# Minibinder mutations at the surface of DNA topoisomerase IV

The target is DNA topoisomerase IV from Myroides.

Target sequence: MKTKLCYLLPCLALFASCYQQERNCANFRTGKFEFVTEIDGVEKKSTFTRTAEYEIEEFEGKIDTSSIRWINDCEFVLQKKHPKNMAEKKAVGIKIITTDGDSCVFEYGLVGDARKERGNLKKIGEL

Starting binder sequence: QNVGGISVDEVKETLFETAKHMLKNYSTISAIYAKSIVRELSEVLNMKNPTREQIVSKVRDVVEILELFDDDDRAFELAQELKKLIGE

Computed backbone of the complex, before any changes:
Amino acid sequence: MKTKLCYLLPCLALFASCYQQERNCANFRTGKFEFVTEIDGVEKKSTFTRTAEYEIEEFEGKIDTSSIRWINDCEFVLQKKHPKNMAEKKAVGIKIITTDGDSCVFEYGLVGDARKERGNLKKIGEL
Amino acid sequence: QNVGGISVDEVKETLFETAKHMLKNYSTISAIYAKSIVRELSEVLNMKNPTREQIVSKVRDVVEILELFDDDDRAFELAQELKKLIGE
């Protein structure tokens, strides 16, 4: 009776899929975050308050709010609620690439554009 | 350097001013466009013996980005300067 062996083979393939390197993306679904980057020797910092439905960014005294839509556990799309120009009407896709405690590497870019950027995000609090 | 009637030094200078403007005035996450402009500038800076077509291609990509910022007078001025530099 081959049925036990046949069932084991598909289960082993499923386990191989399940053993891909895991990210703890749930830690980054909501909370308060900091993104720091350096451009031409100048440090720039944004802070974010992310809820289930929207994200508020503060940058140099400016406040921007976007709606958030999760595609899967580790990818989401931001859309500005009050776009001021044609650039702001475009949606931004974000993908969490790796996680390490309260830090992650994320990839971001315009939806439908192959060009992506990477950033480092630090979770600095809960809501 | 002049390539096909284009002053490469003026293109580099204007792209540099464009990158500075975008980085100063737009947020880190929303600065996708500024990072794209910085990338185009870096590519122009690293060109050895560029052709006219190579320069025009990079400048057009930056102009397309700047034109999306239709509420930004400085972005408009920079786009017009870049178009003039490539004869458009």

Every structure and every effect on binding described here is a computer prediction, not a measurement.

## The binder's second and third helices and nearby loops

Judge the binder carrying Leu68Ile and Phe69Val: does predicted binding drop? Yes, it drops sharply. In the starting binder, Leu68 forms backbone hydrogen bonds with target Met86 and Ala87, and Phe69 rests against that same alanine. The candidate cannot be placed reliably on the target, so its contacts offer no explanation. The starting design remains the reference, the best design so far, on which each candidate is built and against which it is compared.

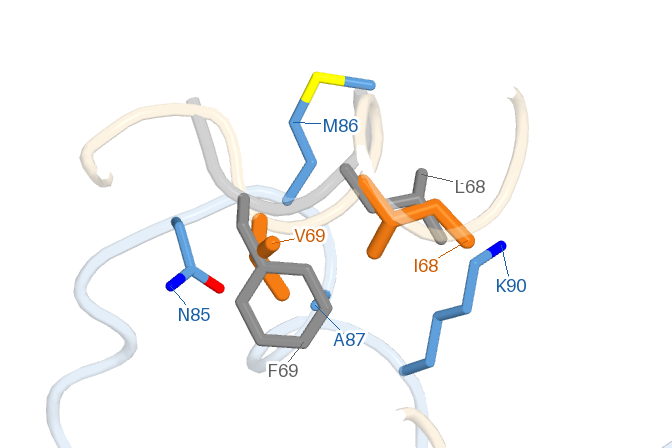
Leu68Ile and Phe69Val overlaid on the earlier pose, with old side chains gray, new ones orange, and target Asn85, Met86, Ala87 and Lys90 blue. Each close-up shows one of several predicted models, with close polar atoms joined by dashes; only those that persist from model to model count as bonds in the text.

Is Thr28Leu with Ile32Trp a gain, a loss or neutral for predicted binding? Neutral. Binder position 28 gives up its hydrogen bond to target Ser46 and makes a backbone bond to Glu57. The larger tryptophan keeps target Tyr108 and reaches Leu110, Arg115 and Glu117, but the wider contact brings no advantage. Neither mutation is kept.

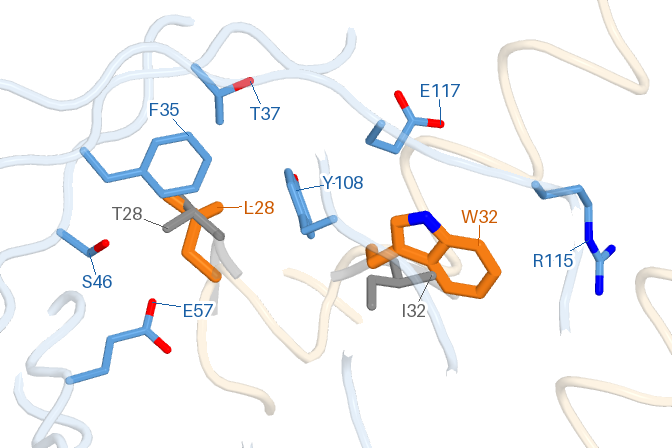
Thr28Leu and Ile32Trp with target Phe35, Ser46, Glu57 and Tyr108.

Is the effect of Ile29Arg and Phe69His on modelled affinity enhancing, neutral or detrimental? Neutral. The arginine trades hydrophobic contact with target Phe35 and Phe106 for a salt bridge to Glu55, possibly an even exchange. The histidine meets target Ala87 as the phenylalanine does. The reference stands.

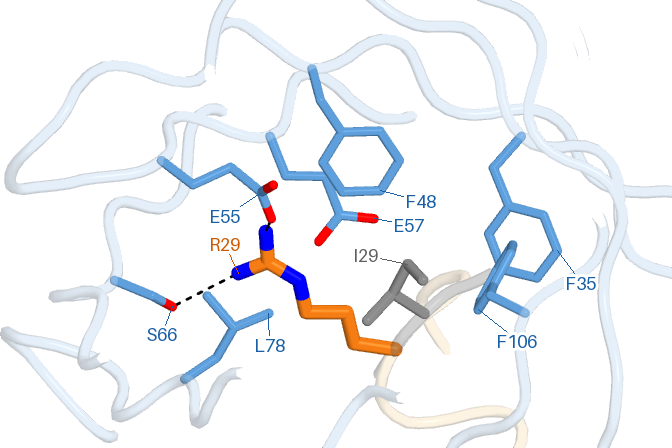
Ile29Arg with target Phe35, Phe48, Glu55 and Phe106.

How does Ser27Glu with Thr28Ala rate for predicted binding? Neutral, most likely. The glutamate pairs with target Lys80 but lies near acidic Glu57, Asp64 and Glu88, so attraction and repulsion may cancel. The small alanine still touches target Phe35, though it loses Lys44, Ser46 and Phe59. Both mutations are set aside.

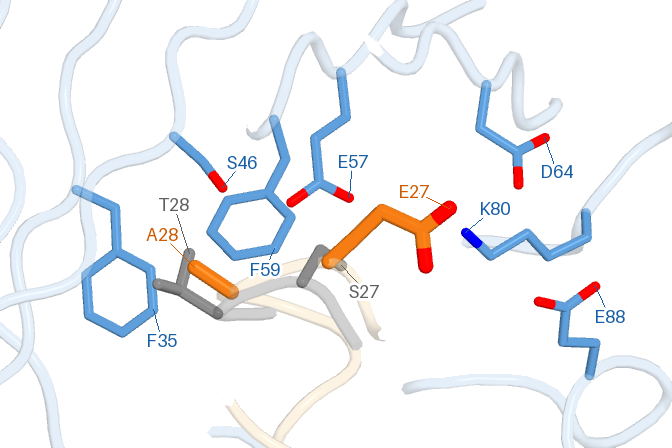
Ser27Glu and Thr28Ala with target Phe35, Glu57, Asp64 and Lys80.

Judge Lys35Glu with Leu68Phe: does computed binding drop? Yes, it drops. Binder position 35 now places a negative charge beside target Glu117, a plausible source of repulsion. The pose shifts, and binder Phe68 meets target Asn85 without the backbone bonds to Met86 and Ala87. Either mutation could be responsible, and neither is kept.

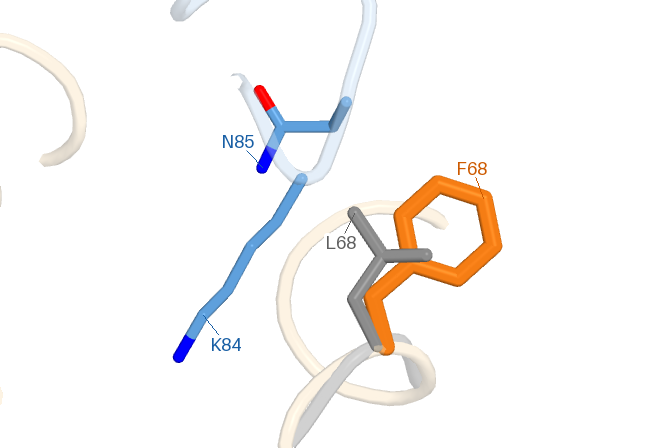
Leu68Phe near target Lys84 and Asn85, with the old binder overlaid on the new pose.

Would you label Asn25Gln with Ile29Leu a predicted gain, a loss or neutral? Neutral. Position 25, in the binder's first helix, loses its backbone hydrogen bond to target Lys62. The leucine leaves target Phe35, Phe48 and Phe106 and only grazes Glu57 and Lys80, suggesting that the original contacts are dispensable. The reference is unchanged.

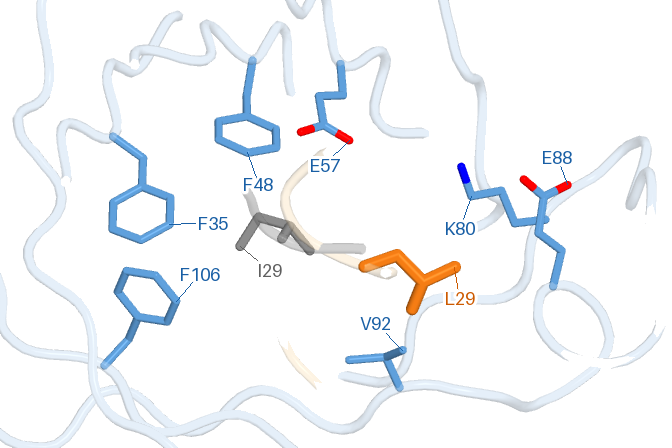
Ile29Leu with target Phe35, Phe48, Glu57, Lys80 and Phe106.

How would you classify the effect of Asn25Ser and Leu68Glu on expected affinity? Neutral. The serine preserves the backbone bond to target Lys62. The glutamate preserves those to target Met86 and Ala87, and replaces leucine's packing against Lys90 with a salt bridge. A charge appears tolerable here, but the pair is not adopted.

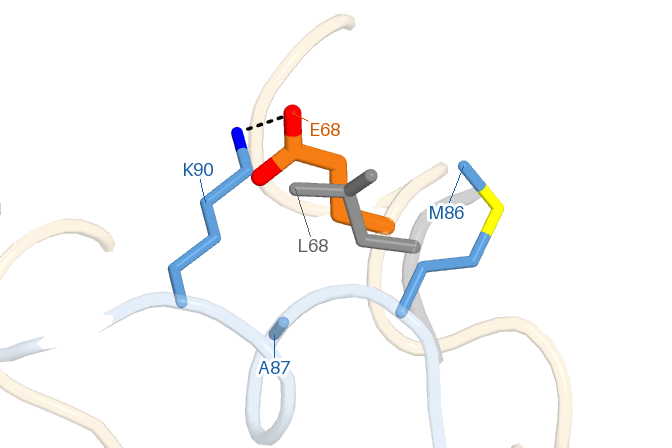
Leu68Glu with target Met86, Ala87 and Lys90.

## The target's strands around Phe35 and Tyr108

How would you rate Thr28Met with Ser30Asp for modelled binding? Beneficial, most likely. Replacing the threonine, which hydrogen-bonds to target Ser46, the flexible methionine lies along Phe35, Thr37 and Ile39 and makes a backbone bond to Tyr108. The aspartate turns a faint contact with target Lys80 into a salt bridge, despite nearby Asp64 and Glu88. Either change may contribute, and this candidate becomes the reference.

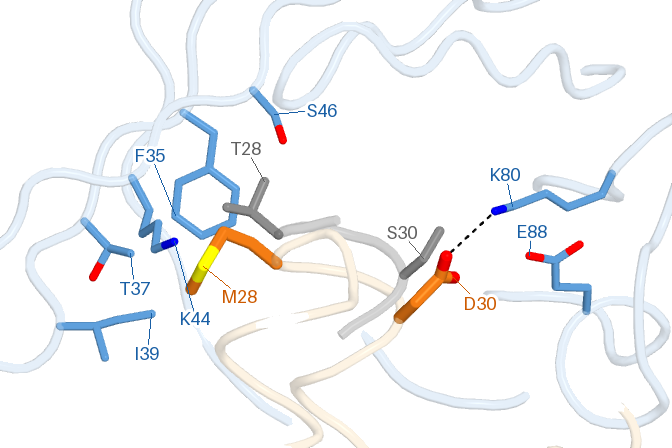
Thr28Met and Ser30Asp with target Phe35, Thr37, Ile39 and Lys80.

With Leu23Tyr and Met28Tyr, does predicted binding drop? Yes, it falls. Binder position 23 touches target Ile39 either way. Binder Tyr28 settles among target Phe35, Phe48, Phe106 and Tyr108 and hydrogen-bonds to Glu55, while the backbone bond to Tyr108 disappears. These extensive contacts do not readily explain the loss. The reference stays.

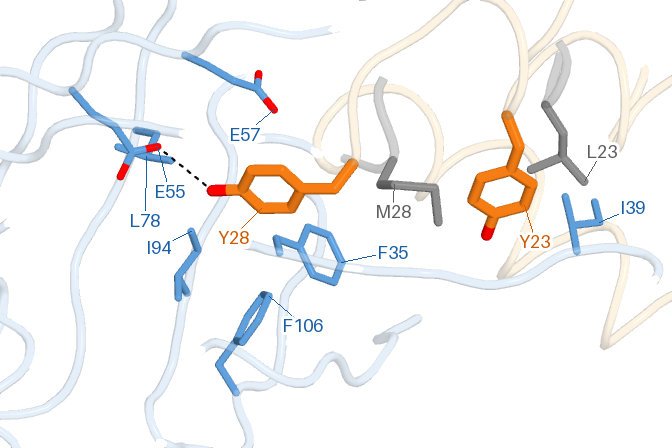
Leu23Tyr and Met28Tyr with target Phe35, Ile39, Glu55 and Phe106.

Is Leu23Tyr with Ile32Glu a gain, a loss or neutral for computed binding? A loss. The tyrosine again retains target Ile39. The glutamate puts a charge against target Phe35 and Tyr108, close to acidic Glu117, where nonpolar isoleucine may fit better. However, Leu23Tyr is shared with the previous candidate and could account for both losses. Neither mutation is kept.

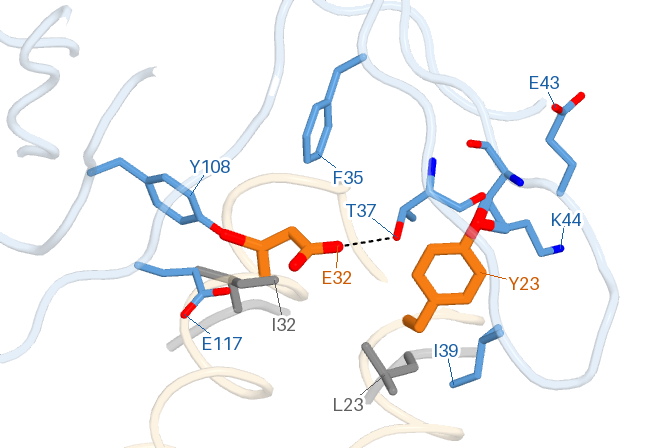
Leu23Tyr and Ile32Glu with target Phe35, Ile39, Tyr108 and Glu117.

Are Ile29Thr and Tyr33Lys together enhancing, neutral or detrimental to predicted affinity? Enhancing. Where the tyrosine leans on target Gly109 and Leu110, the lysine runs past Val92 and Leu110 and hydrogen-bonds to the backbone of Ala87, Glu88 and Lys90. Its amino group plausibly suits the carbonyl oxygens there. Binder position 29 leaves target Tyr108 and makes only light contacts. The pose also shifts, bringing binder Leu15 and Phe16 to target Asp40, so the gain has no single clear source. Both mutations enter the reference.

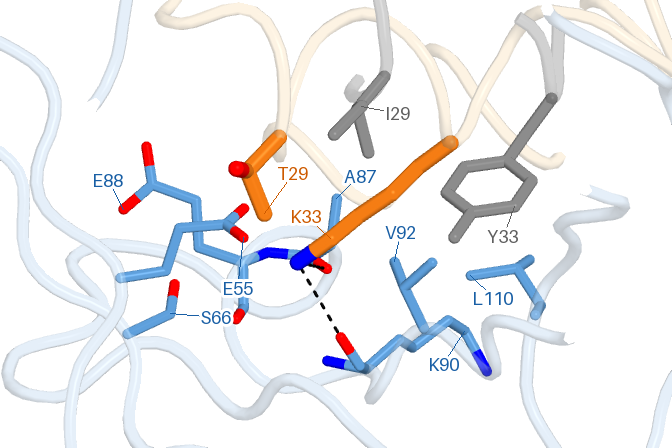
Ile29Thr and Tyr33Lys with target Ala87, Glu88, Lys90, Val92 and Leu110.

## The target's Met86 helix and the region around Val42

How does Ser36Asp with Leu68Phe rate for expected binding? Very harmful, most likely. The aspartate adds a salt bridge to target Arg115, and the phenylalanine retains leucine's contacts with target Met86, Ala87 and Lys90, so local contacts do not explain the fall. Elsewhere, binder Lys35 loses its salt bridge to target Glu38, and binder Lys33 its bond to target Glu88, which may matter more. The pair is discarded.

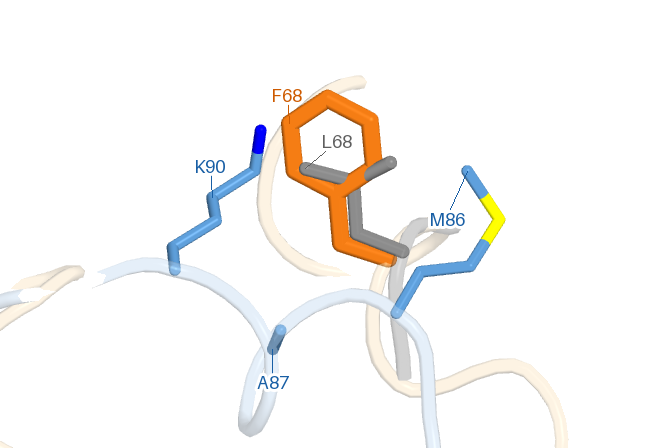
Leu68Phe with target Met86, Ala87 and Lys90.

Judge Ala19Leu with Leu68Phe: does modelled binding drop? Yes, steeply. Binder Ala19 fits against target Ile39 and Val42, whereas leucine finds no stable partner, and binder Leu15 and Phe16 lose their contacts too. The extra bulk may push the first helix away. Binder Phe68 keeps the old contacts, but every candidate carrying it so far fares worse, so it remains suspect. The reference holds.

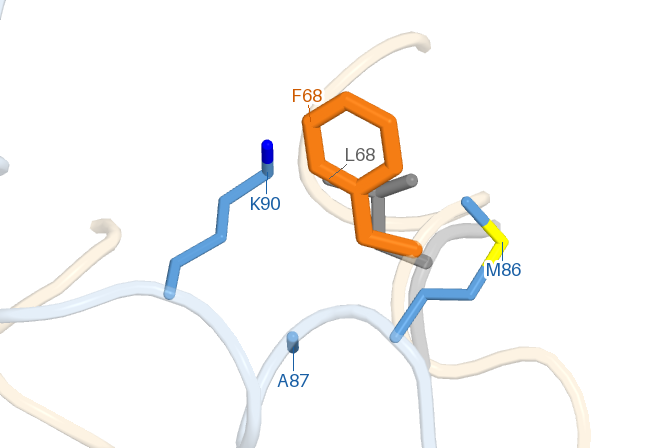
Leu68Phe beside target Met86, Ala87 and Lys90.

Would you label Ala19Gly with Met28Ile a predicted gain, a loss or neutral? A loss. Glycine only brushes target Ile39 and Val42, and binder Lys20 and Leu23 also lose interactions with that stretch. The branched isoleucine keeps target Phe35 but leaves Phe48 for residues including Lys44 and Phe59. Alanine may be the size that suits binder position 19, though neither replacement is tested alone. Both mutations are dropped.

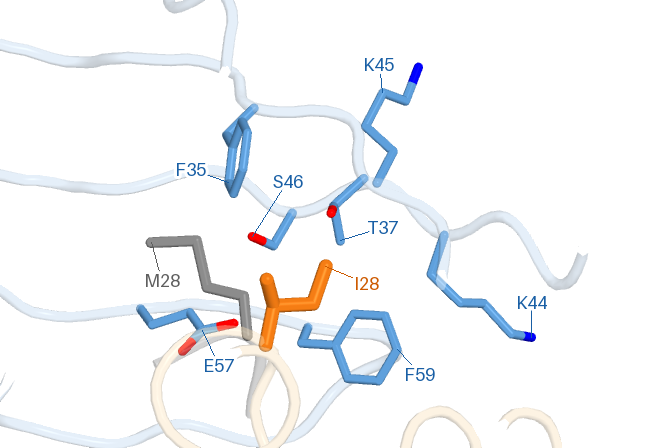
Met28Ile with target Phe35, Lys44, Ser46, Glu57 and Phe59.

## Charged patches around target Lys80 and Arg115

How would you classify the effect of Asp30Ser and Ile37Pro on computed affinity? Enhancing. Restoring serine exchanges the salt bridge with target Lys80 for hydrogen bonds to Lys80 and Glu88, and removes a negative charge from acidic surroundings. The proline largely gives up isoleucine's contact with target Arg115, while binder Ile32 gains target Val92. Proline may reshape the second helix, though its direct contacts do not explain a gain. This candidate becomes the reference.

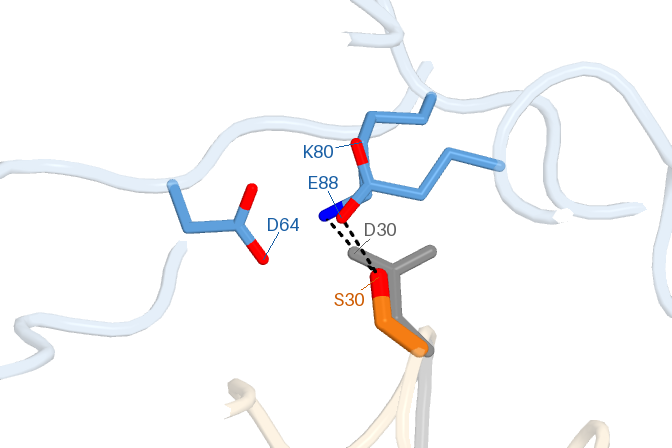
Asp30Ser with target Asp64, Lys80 and Glu88.

How would you rate Ser30Asp with Ala34Val for predicted binding? Neutral, most likely. The aspartate brings back both the salt bridge to target Lys80 and the proximity to like charges, while the valine adds a contact with target Ile39 that alanine lacks. Either binder position 30 accepts both residues, or the valine offsets a cost. The reference keeps its serine and alanine.

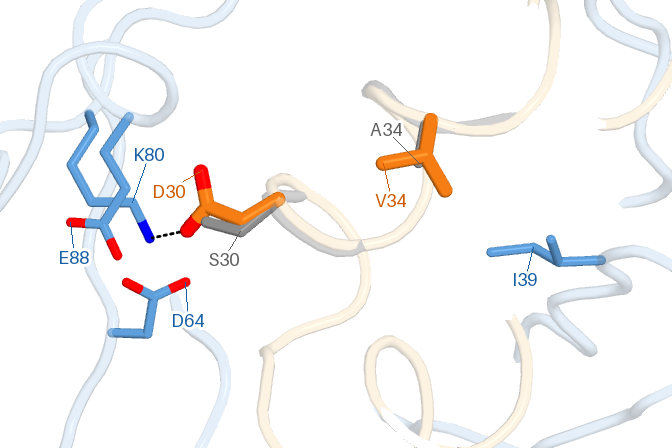
Ser30Asp and Ala34Val with target Ile39, Asp64, Lys80 and Glu88.

With Lys35Leu and Ser36Ala, does expected binding drop? Yes, it drops. Leucine cannot reproduce lysine's salt bridge to target Glu38 and only skims Ile39, Tyr108 and Glu117. Alanine stays against target Arg115 but lacks the hydroxyl that bonds to Glu117. Losing these polar links is a likely cause, and the pair is not kept.

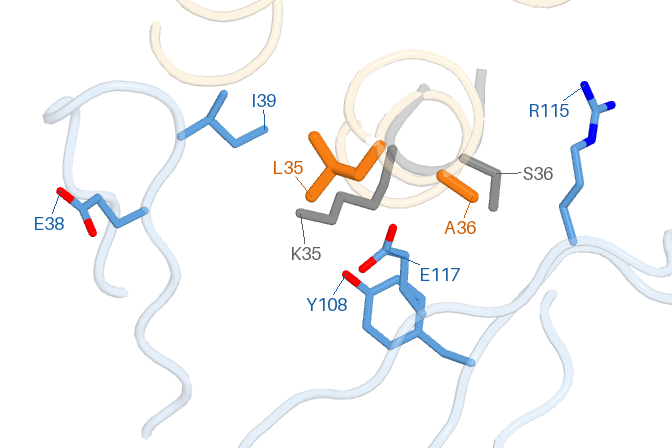
Lys35Leu and Ser36Ala with target Glu38, Tyr108, Arg115 and Glu117.

Is Ser30Asp with Lys33Phe a gain, a loss or neutral for modelled binding? A loss. Phenylalanine still covers target Val92 and Leu110, but its ring cannot make lysine's hydrogen bonds to the backbone of Ala87, Glu88 and Lys90. The aspartate again pairs with target Lys80 and is tolerated alongside Ala34Val, which points to Lys33Phe as the likelier cause. The reference is retained.

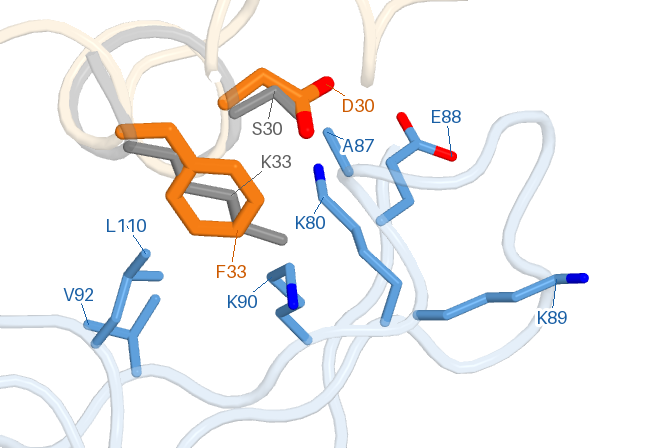
Ser30Asp and Lys33Phe with target Lys80, Ala87, Glu88, Lys90 and Val92.

## The whole interface

The best design overall carries Thr28Met, Ile29Thr, Tyr33Lys and Ile37Pro, and its predicted binding is far better than that of the starting binder.

Final binder sequence: QNVGGISVDEVKETLFETAKHMLKNYSMTSAIKAKSPVRELSEVLNMKNPTREQIVSKVRDVVEILELFDDDDRAFELAQELKKLIGE

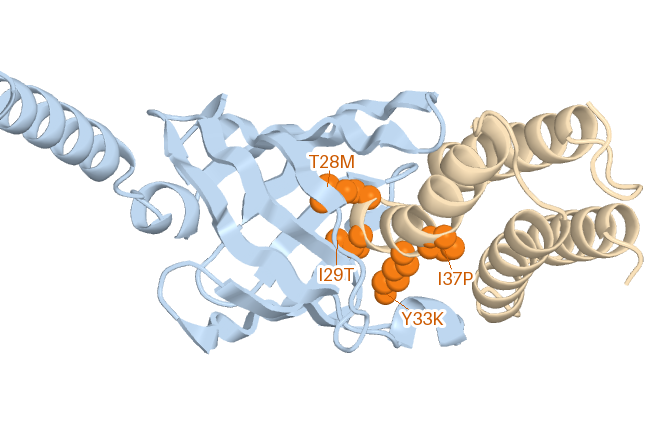
The final complex, with the target pale blue, the binder pale orange and side chains that differ from the start as orange spheres.

The predictions favor a binder whose second helix combines nonpolar packing with well-placed polar groups. Flexible Met28 lies against target Phe35 and Phe48, and hydrophobic binder Ile32 against target Val92 and Tyr108. Small hydroxyl side chains at binder positions 27, 29 and 30 bond to the charged patch of target Asp64, Lys80 and Glu88, although these positions tolerate alternatives. Lysine is favored at binder position 33, to reach the target backbone around Glu88, and at 35, to pair with target Glu38. Binder Ser36 and Arg39 engage target Glu117, while the role of binder Pro37 remains uncertain.

On the flanks, the models favor a small alanine at binder position 19 and leucine at 23, both against target Ile39 and Val42, along with backbone bonds from binder Leu68 to target Met86 and Ala87.

The predictions disfavor binders with phenylalanine at 33 or 68, tyrosine at 23 or 28, isoleucine at 28, glutamate at 32 or 35, leucine or glycine at 19, or the pairs Lys35Leu with Ser36Ala and Leu68Ile with Phe69Val. Each warning rests on paired mutations, so any single residue's share of the effect is an inference.